# Reshaping a minibinder against a flavin reductase-like protein

The starting design was a 63-residue minibinder that laid two helices against its target and reached farther along the surface with an acidic tail. The target was a flavin reductase-like domain-containing protein from Chloroflexota. All structures and binding outcomes here were computed, and none was measured in an experiment.

Target sequence: MPVSAEMLRQAMRNWTTGVSVVTSCANGVCHGMTVNSFTSVSLDPPLVTVTLNRNTRTQALVAQSGVFGVTILREGQEAISKRFAGHSTEAVDRLAGLETFHLVTGVPLLKDGLVALDCRVVYEYPLPNSVLYIAEVLAIQSGEPGQPLVYHNRTYHKLVR

Starting design: MTEEFKEAFRELASLLQRLIQRAYERGDEETTKRLNKAFNELWDLYEAIIEALGIDDDEFQVQ

Computed backbone of the complex, before any changes:
């Protein structure tokens, strides 16, 4: 029996991840989206990956500009995560009212995360419903030390000490 | 039909991005601002349609 999309979705709910916000800009328009598809794939050269759904505003911006930022979220930032996951249908600018900063690409990075990475795409692999990006990390800014926001089985968690 | 809709929308969004890029590169700030607003409104509309039809779920990208 072939694996259905629903079977895989259910299986992947057992996989624990951090939570990141991917941001991008092209030609003066910026947007961002929450992902849990972020991972590191090389230290030298410094490469990371994200996979973005093909029909999202953020993916359209990354495809145009070739750059994106990644902000890794800290415990207590569930509201930020939900904001960038698109749980509001109102025409709200996701970045409006949030404190952001820039490093080298000009993409806005969220200020209060654990760490922000500023990235340039070096490889793009289109899939039927998503695009896998491999990107070089051009700059990194660490925030204050702290604990991560954790995602498991569609629920936010925190590390227990 | 749903995949044909998504593809057509992506083409429309891509076309709008090219118009924005041209205005931006020539320094036409007013045109860029108006087209950027249109871009965001187009995407807002798409997201509302997709939600109303129940096509995408609320889980994170990607799995």
């Amino acid at each position: 029996m072939p694996v259905s999309a629903e079977m895989l979705r259910q299986a992947m709910r057992n996989w624990t991840t951090g939570v990141s916000v991917v941001t991008s800009c092209a030609n003066g328009v910026c947007h961002g989206m929450t992902v849990n598809s972020f991972t590191s794939v090389s230290l030298d050269p410094p490469l990371v990956t994200v996979t973005l759904n093909r029909n999202t505003r953020t993916q359209a911006l990354v495809a145009q500009s070739g750059v994106f930022g990644v902000t890794i979220l800290r415990e207590g930032q569930e509201a930020i995560s939900k904001r960038f996951a698109g749980h509001s249908t109102e025409a709200v600018d996701r970045l409006a009212g949030l404190e952001t900063f820039h490093l080298v690409t000009g993409v806005p990075l969220l200020k209060d995360g654990l760490v922000a990475l500023d990235c340039r795409v070096v490889y793009e692999y289109p899939l039927p419903n998503s695009v896998l990006y491999i990107a070089e990390v051009l700059a990194i800014q660490s925030g204050e030390p702290g604990q991560p926001l954790v995602y498991h089985n569609r629920t936010y968690h925190k590390l227990v000490r | 039909m749903t995949e044909e809709f998504k593809e057509a929308f992506r083409e429309l969004a891509s076309l709008l991005q090219r118009l924005i890029q041209r205005a931006y590169e020539r320094g036409d700030e007013e045109t860029t601002k108006r087209l950027n607003k249109a871009f965001n409104e187009l995407w807002d509309l798409y997201e509302a349609i997709i939600e109303a039809l129940g096509i995408d779920d609320d889980e994170f990208q990607v799995q």

Helix 1 ran past the target's Asn55, Ala60, Gln64 and Asn27. Helix 2 surrounded target Arg57, with Phe39 and Trp43 packed against it, Asn40 hydrogen-bonded to it, and Asp44 and Glu47 forming salt bridges. In the tail, Glu59 paired with target Arg13 and Arg154, while Phe60 rested on a patch including target Tyr151.

## Design 1: p.Trp43Phe/p.Glu59Asp

The mutations p.Trp43Phe/p.Glu59Asp gave a predicted gain and became the current lead. On helix 2, the smaller Phe43 kept tryptophan's contacts with target Asn55, Thr56 and Arg57 and added Ala60. In the tail, the shorter Asp59 gave up the salt bridges to target Arg13 and Arg154. A better-seated ring may have outweighed that cost, although neither mutation was tested alone.

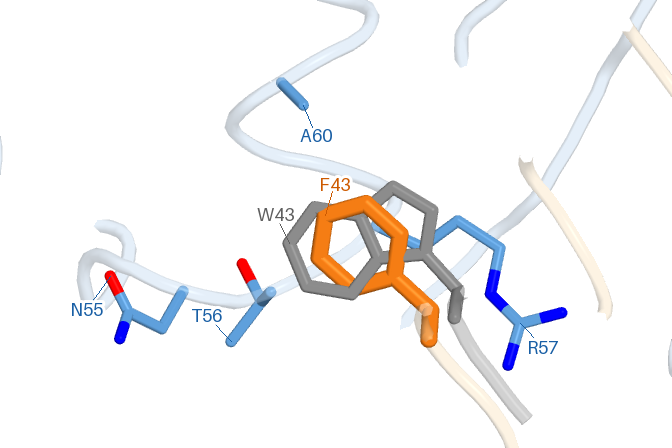
The p.Trp43Phe site, with the old side chain gray, the new one orange, and target Asn55, Thr56, Arg57 and Ala60 blue. In every panel, a dashed line is a polar contact in that particular model; the description keeps to bonds found in a majority of the models.

## Design 2: p.Gln21Tyr/p.Thr32Ser

A large predicted loss followed p.Gln21Tyr/p.Thr32Ser. Gln21 on helix 1 had hydrogen-bonded to target Gln64, while Thr32 on helix 2 only grazed target Asn27. Tyrosine may have been too bulky here, but the variant could not be placed reliably, so its contacts were unknown.

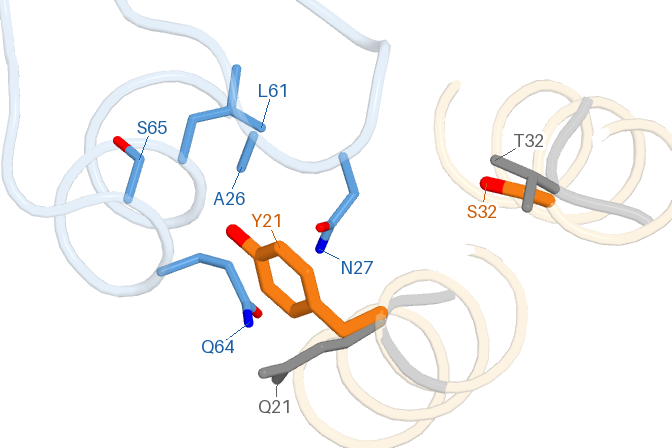
The p.Gln21Tyr/p.Thr32Ser variant laid onto the earlier pose, near target Asn27, Leu61 and Gln64.

## Design 3: p.Ile20Gly/p.Asn40Gln/p.Asp44Met/p.Phe60Ile

Combining p.Ile20Gly/p.Asn40Gln/p.Asp44Met/p.Phe60Ile produced a large predicted loss, with no dependable binding mode. Ile20 had touched target Asn27, Asn40 and Asp44 had held target Arg57, and Phe60 had lain against target Tyr151 and Tyr156. Methionine cannot form a salt bridge, isoleucine lacks a flat ring and glycine tends to loosen helices, so several causes were plausible.

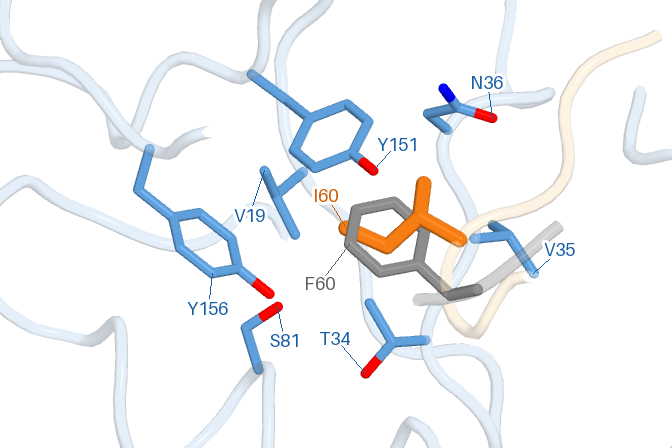
The p.Phe60Ile site among target Thr34, Asn36, Tyr151 and Tyr156.

## Design 4: p.Tyr24Asn/p.Phe39Met/p.Phe43Tyr/p.Tyr46Met

With p.Tyr24Asn/p.Phe39Met/p.Phe43Tyr/p.Tyr46Met, the predicted loss was again large. The original rings had covered the target from Asn27 and Val29 across to Asn55 and Ala60. Removing most of them and adding a hydroxyl at binder position 43 probably disrupted that packing, though no trustworthy structure emerged to show it.

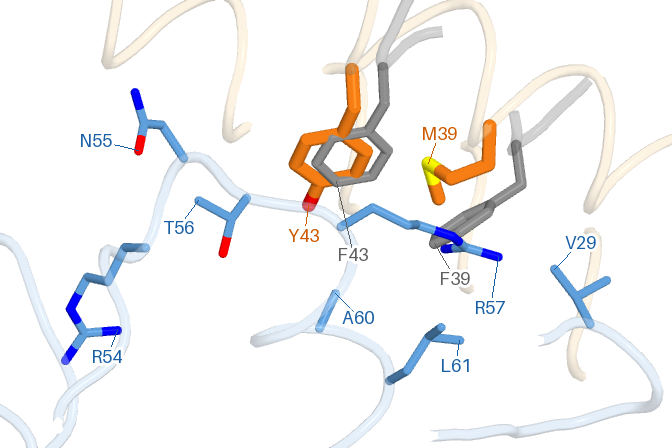
The p.Phe39Met/p.Phe43Tyr sites beside target Val29, Asn55, Arg57 and Leu61.

## Design 5: p.Arg10Tyr/p.Phe60Tyr

The pair p.Arg10Tyr/p.Phe60Tyr caused a large predicted loss and left the binder's placement uncertain. Arg10 on helix 1 had sat close to the like-charged target Arg54, but it also packed there and hydrogen-bonded to target Asn55. Those contacts may have been worth the repulsion, or the new hydroxyl on the tail's Tyr60 may have fitted poorly.

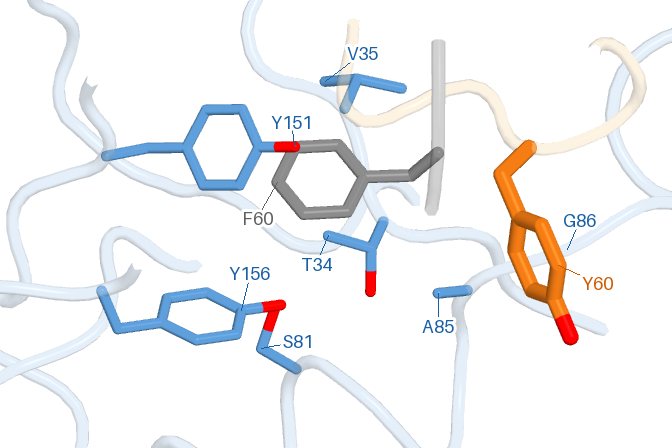
The p.Phe60Tyr site with target Thr34, Ala85, Tyr151 and Tyr156.

## Design 6: p.Asp58Tyr/p.Asp59Gln

Predicted binding was essentially unchanged by p.Asp58Tyr/p.Asp59Gln, and the current lead stayed. Both tail aspartates had made only glancing contact. Tyr58 now leaned on target His87 and Gln59 on target Ala85, but the extra packing brought no evident benefit.

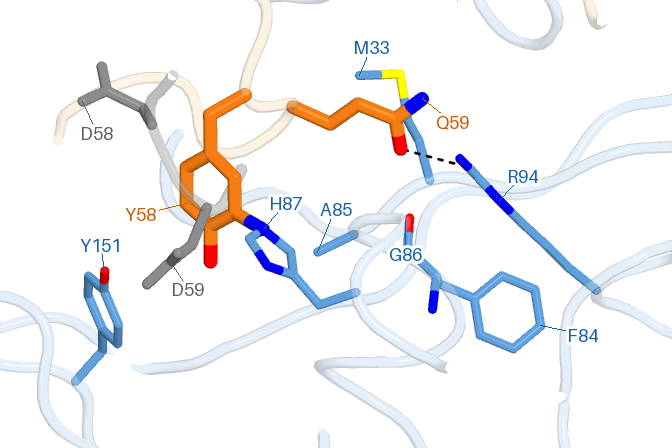
The p.Asp58Tyr/p.Asp59Gln sites near target Ala85 and His87, with the old binder laid onto the new pose.

## Design 7: p.Phe43Leu/p.Tyr46Met

Introducing p.Phe43Leu/p.Tyr46Met led to a large predicted loss. On helix 2, Phe43 had covered target Asn55 through Arg57, and Tyr46 had both packed against and hydrogen-bonded to target Asn55. No convincing complex formed in the model, suggesting that hydrophobic character alone could not replace this pair of rings.

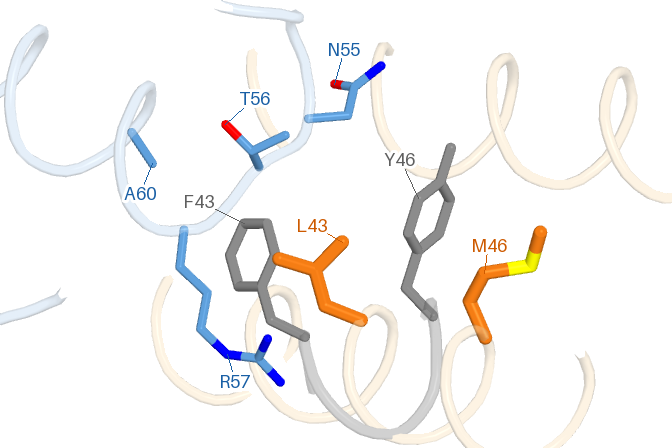
The p.Phe43Leu/p.Tyr46Met sites facing target Asn55, Thr56, Arg57 and Ala60.

## Design 8: p.Gln21Lys/p.Gln61Asn

The pair p.Gln21Lys/p.Gln61Asn delivered a predicted gain and became the current lead. Lys21 traded a hydrogen bond with target Gln64 for packing against target Asn27. In the tail, Gln61 had only skimmed the surface, whereas Asn61 hydrogen-bonded to target Ser37 and Asn53 and the backbone of Thr51 and Asn53, and touched Leu52. The shorter amide seemed to suit this polar site, though Lys21 may also have contributed.

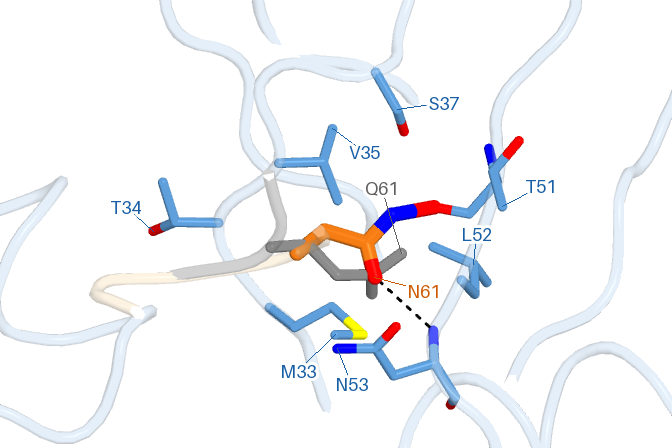
The p.Gln61Asn site with target Ser37, Thr51, Leu52 and Asn53.

## Design 9: p.Asn40Asp/p.Glu47Asp

A predicted loss came from p.Asn40Asp/p.Glu47Asp. Asp40 turned a hydrogen bond with target Arg57 into a salt bridge, and Asp47 kept its own bridge while reaching target His87. However, the binder shifted, separating Phe39 from target Val29 and breaking the hydrogen bonds from Lys6 and Arg10 to target Asn55. More charge pairing apparently did not repay that disturbance.

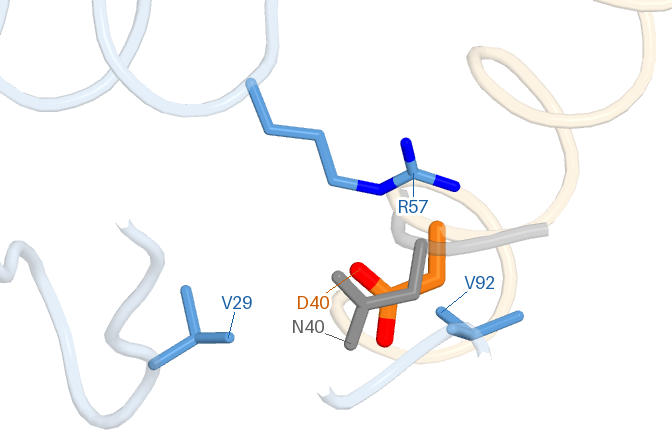
The p.Asn40Asp site beside target Val29, Arg57 and Val92.

## Design 10: p.Glu3Ser/p.Gln17Phe/p.Tyr24His/p.Asn61Thr

For p.Glu3Ser/p.Gln17Phe/p.Tyr24His/p.Asn61Thr, the result was a large predicted loss without a reliable pose. Glu3 had been peripheral, and Tyr24 had rested on target Asn27. Phenylalanine cannot reproduce Gln17's hydrogen bond to the backbone of target Ala60, and threonine may not have reached Asn61's partners. Either could have mattered.

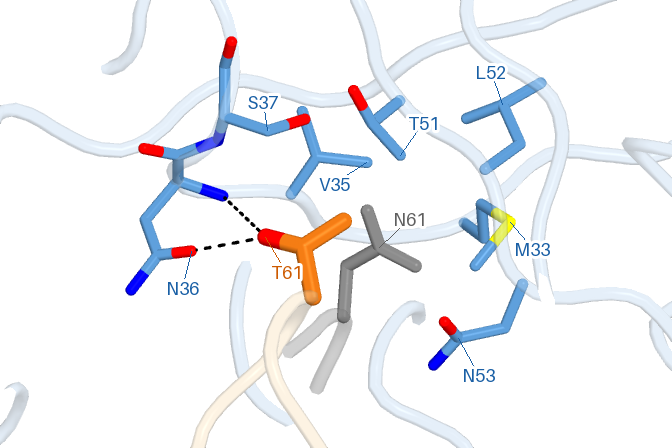
The p.Asn61Thr site near target Ser37, Thr51 and Asn53.

## Design 11: p.Lys6Arg/p.Phe43Met/p.Asp44Glu/p.Gln63Leu

The set p.Lys6Arg/p.Phe43Met/p.Asp44Glu/p.Gln63Leu also brought a large predicted loss. Lys6 had bonded to target Asn55 through its backbone, Asp44 had paired with target Arg57, and Gln63 had hardly engaged. Because charges were preserved, removal of the Phe43 ring was a reasonable suspect, but the modelled complex was too uncertain to confirm it.

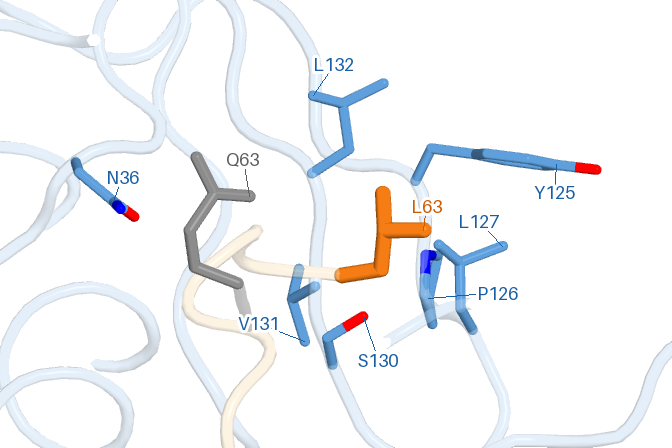
The p.Gln63Leu site, with the variant laid onto the earlier pose near target Asn36, Leu127 and Ser130.

## Design 12: p.Phe43Leu/p.Glu47Phe

Making p.Phe43Leu/p.Glu47Phe resulted in a large predicted loss and no settled placement. Target Arg57 had contacted both the ring of binder Phe43 and the carboxylate of binder Glu47. Both were removed, and a new ring one helical turn away apparently could not compensate.

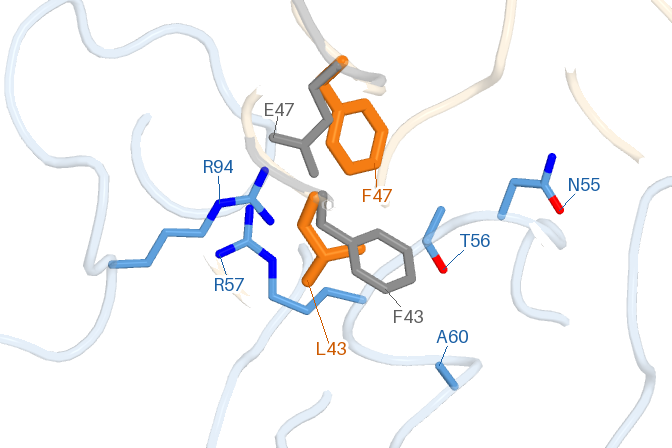
The p.Phe43Leu/p.Glu47Phe variant laid onto the earlier pose, beside target Asn55, Arg57 and Arg94.

## Design 13: p.Lys6His/p.Gln17Ile/p.Glu47Ser/p.Asn61Asp

The predicted loss from p.Lys6His/p.Gln17Ile/p.Glu47Ser/p.Asn61Asp was large. The replaced residues had made polar contacts with target Asn55, Ala60, Arg57 and Asn53, respectively. With both helices and the tail altered and no credible pose to inspect, the cause could not be assigned.

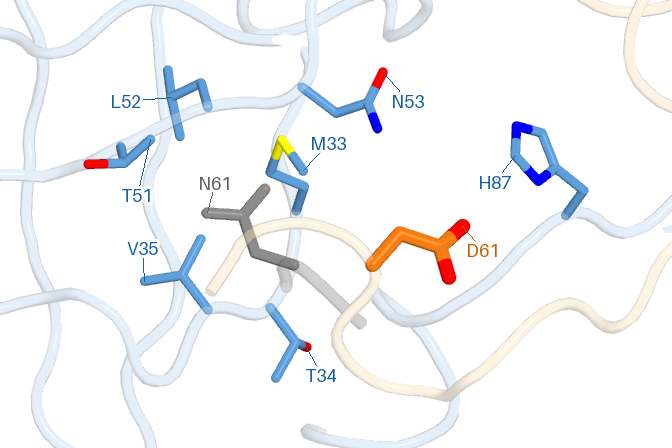
The p.Asn61Asp site with target Met33, Thr51 and Asn53.

## Design 14: p.Glu3Gln/p.Phe39Tyr/p.Glu47Asp/p.Asn61Met

Another large predicted loss accompanied p.Glu3Gln/p.Phe39Tyr/p.Glu47Asp/p.Asn61Met. Tyr39 added a hydroxyl where phenylalanine had met the nonpolar target Val29 and Leu61. Asp47 shortened a partner of target Arg57, and Met61 removed the tail's hydrogen-bonding amide. These remained only possible causes, since the new interface was unresolved.

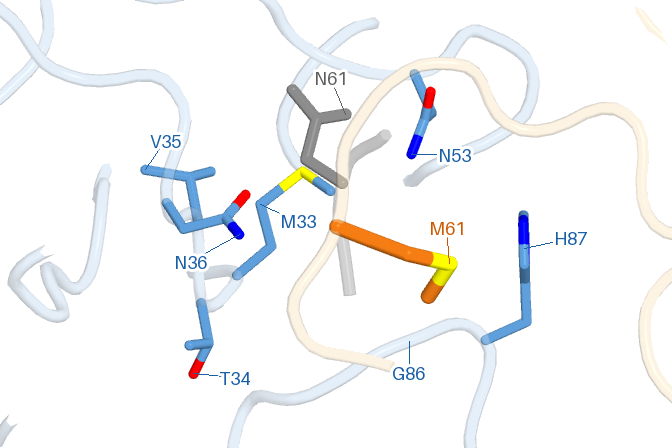
The p.Asn61Met site among target Met33, Val35, Asn53 and His87.

## Design 15: p.Asn36Gln/p.Phe39Trp/p.Asn40Phe/p.Asn61Asp

The combination p.Asn36Gln/p.Phe39Trp/p.Asn40Phe/p.Asn61Asp yielded a predicted gain and became the current lead. Gln36 kept the hydrogen bond to the backbone of target Asn27, and Trp39 still covered target Val29, Arg57 and Leu61. Phe40 replaced a side-chain hydrogen bond to target Arg57 with packing across Val29, His31 and Arg57, while bonding to that arginine through its backbone.

The pose shifted, and binder Asp61 left the site around target Asn53 to form salt bridges with target Arg9 and Arg13. Binder Asp56 also paired with Arg9, while Glu47 lost its bridge to target Arg57. Broader aromatic packing and better charge matching may both have helped. Asp61 had also appeared in design 13, so it did not guarantee a gain.

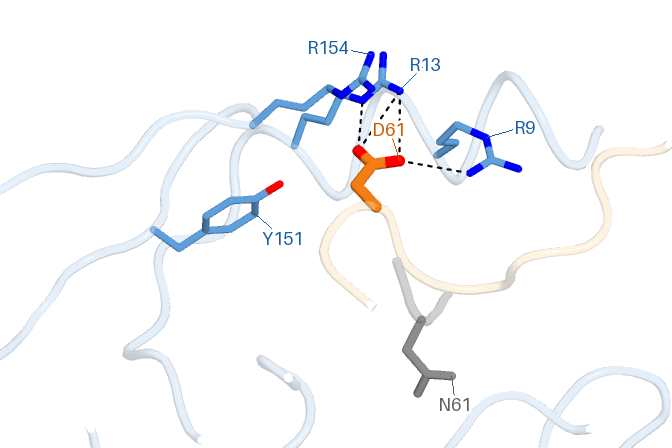
The p.Asn61Asp site near target Arg9, Arg13 and Arg154, with the old binder laid onto the new pose.

## Design 16: p.Ile20Leu/p.Tyr46Glu

With p.Ile20Leu/p.Tyr46Glu came a predicted loss. Leu20 made fuller contact with target Asn27, and Glu46 retained tyrosine's packing and hydrogen bond with target Asn55, so the local contacts did not explain it. A shift in pose may have, as binder Gln17, Asp58 and Asp59 lost hydrogen bonds to target Gln64, Arg9 and Asn53, although other contacts formed.

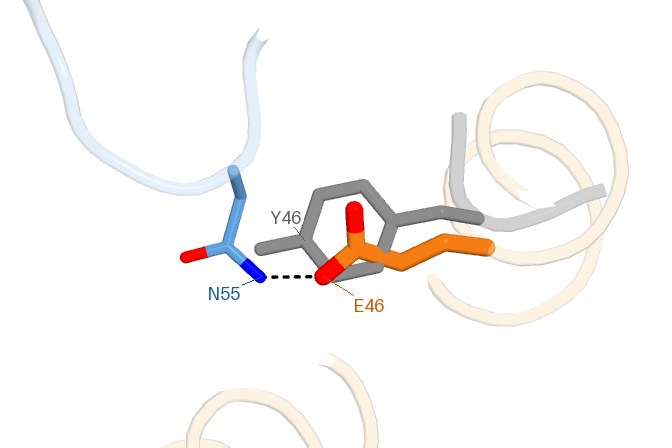
The p.Tyr46Glu site beside target Asn55.

## Design 17: p.Arg10Val/p.Asp44Asn

The mutations p.Arg10Val/p.Asp44Asn gave a predicted loss. Val10 removed the like charge near target Arg54, but also most of the packing there and the hydrogen bond to target Asn55. Asn44 reduced the salt bridge with target Arg57 to a neutral hydrogen bond. Either change could have weakened the modelled interface.

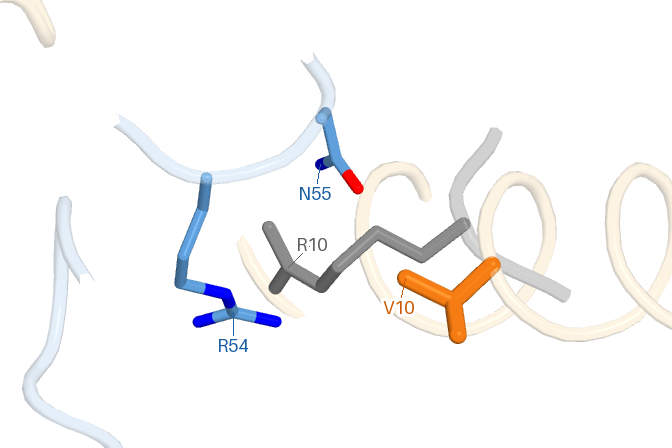
The p.Arg10Val site facing target Arg54 and Asn55.

## Design 18: p.Lys21Ala/p.Asp56Gln

For p.Lys21Ala/p.Asp56Gln, the outcome was a predicted loss. Ala21 scarcely reached target Asn27, where lysine had packed, and neutral Gln56 could not keep the salt bridge to target Arg9. The tail also lost contacts with target Ser130, Ser37 and Met33, suggesting that Asp56 had helped position it.

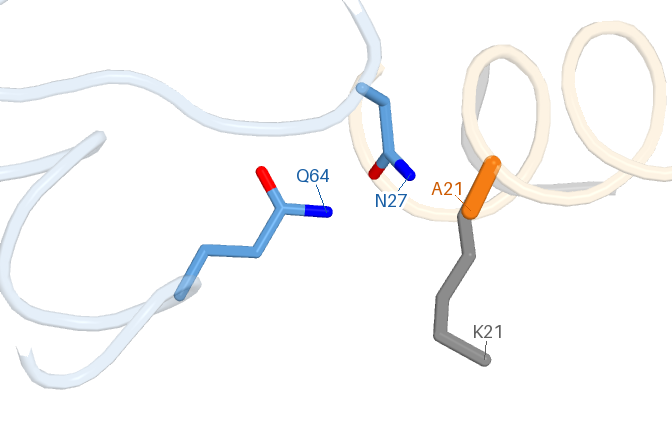
The p.Lys21Ala site with target Asn27 and Gln64.

## Design 19: p.Tyr24His/p.Asp58Ala

The pair p.Tyr24His/p.Asp58Ala left predicted binding about level and was not carried forward. His24 lost tyrosine's packing on target Asn27 and Gly28, while binder Gln17 switched its hydrogen bonding from target Ala60 and Gln64 to Asn27. Ala58 kept the bond to target Arg9, which used the binder's backbone and needed no acidic side chain.

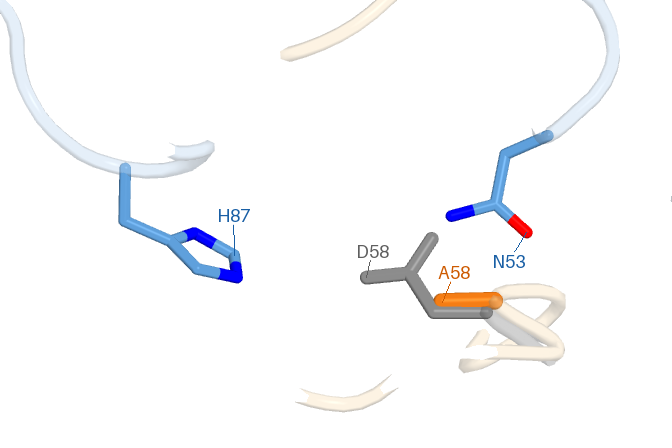
The p.Asp58Ala site near target Asn53 and His87.

## The resulting binder

Design 15 was the best overall, with a large predicted gain over the start. It carried p.Gln21Lys/p.Asn36Gln/p.Phe39Trp/p.Asn40Phe/p.Trp43Phe/p.Glu59Asp/p.Gln61Asp, accumulated through designs 1, 8 and 15.

Final sequence: MTEEFKEAFRELASLLQRLIKRAYERGDEETTKRLQKAWFELFDLYEAIIEALGIDDDDFDVQ

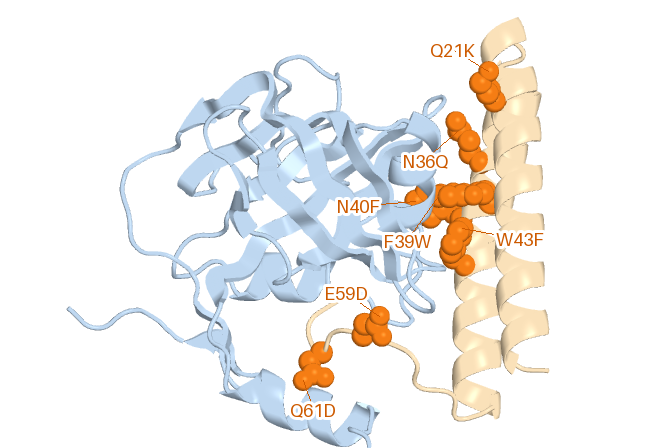
The whole final complex, with the target pale blue, the binder pale orange and side chains that differ from the start as orange spheres.

## What this target wants from a binder

The predictions favored an aromatic face on helix 2, with Trp39, Phe40 and Phe43 around target Arg57 and the acidic Asp44 meeting its charge. Beside this core, they favored Arg10 and Tyr46 packing against and hydrogen-bonding to target Asn55. Amides at binder positions 17 and 36 suited the target's exposed backbone, and the long Lys21 reached target Asn27.

In the tail, the preferred arrangement placed acids at positions 56 and 61 against target Arg9, with Asp61 also reaching Arg13. Phe60 supplied packing, and Gln63 hydrogen-bonded to target Thr51 and Asn53. Binder positions 24 and 58 appeared more tolerant.

Every design changed several residues, so preferences at single positions remained inferences. The most consistent warning concerned binder position 43, where every design with leucine, methionine or tyrosine suffered a large predicted loss. The predictions also argued against replacing Arg10 or Phe60, neutralizing Asp44 or Asp56, and adding acid around target Arg57 at the expense of the surrounding fit.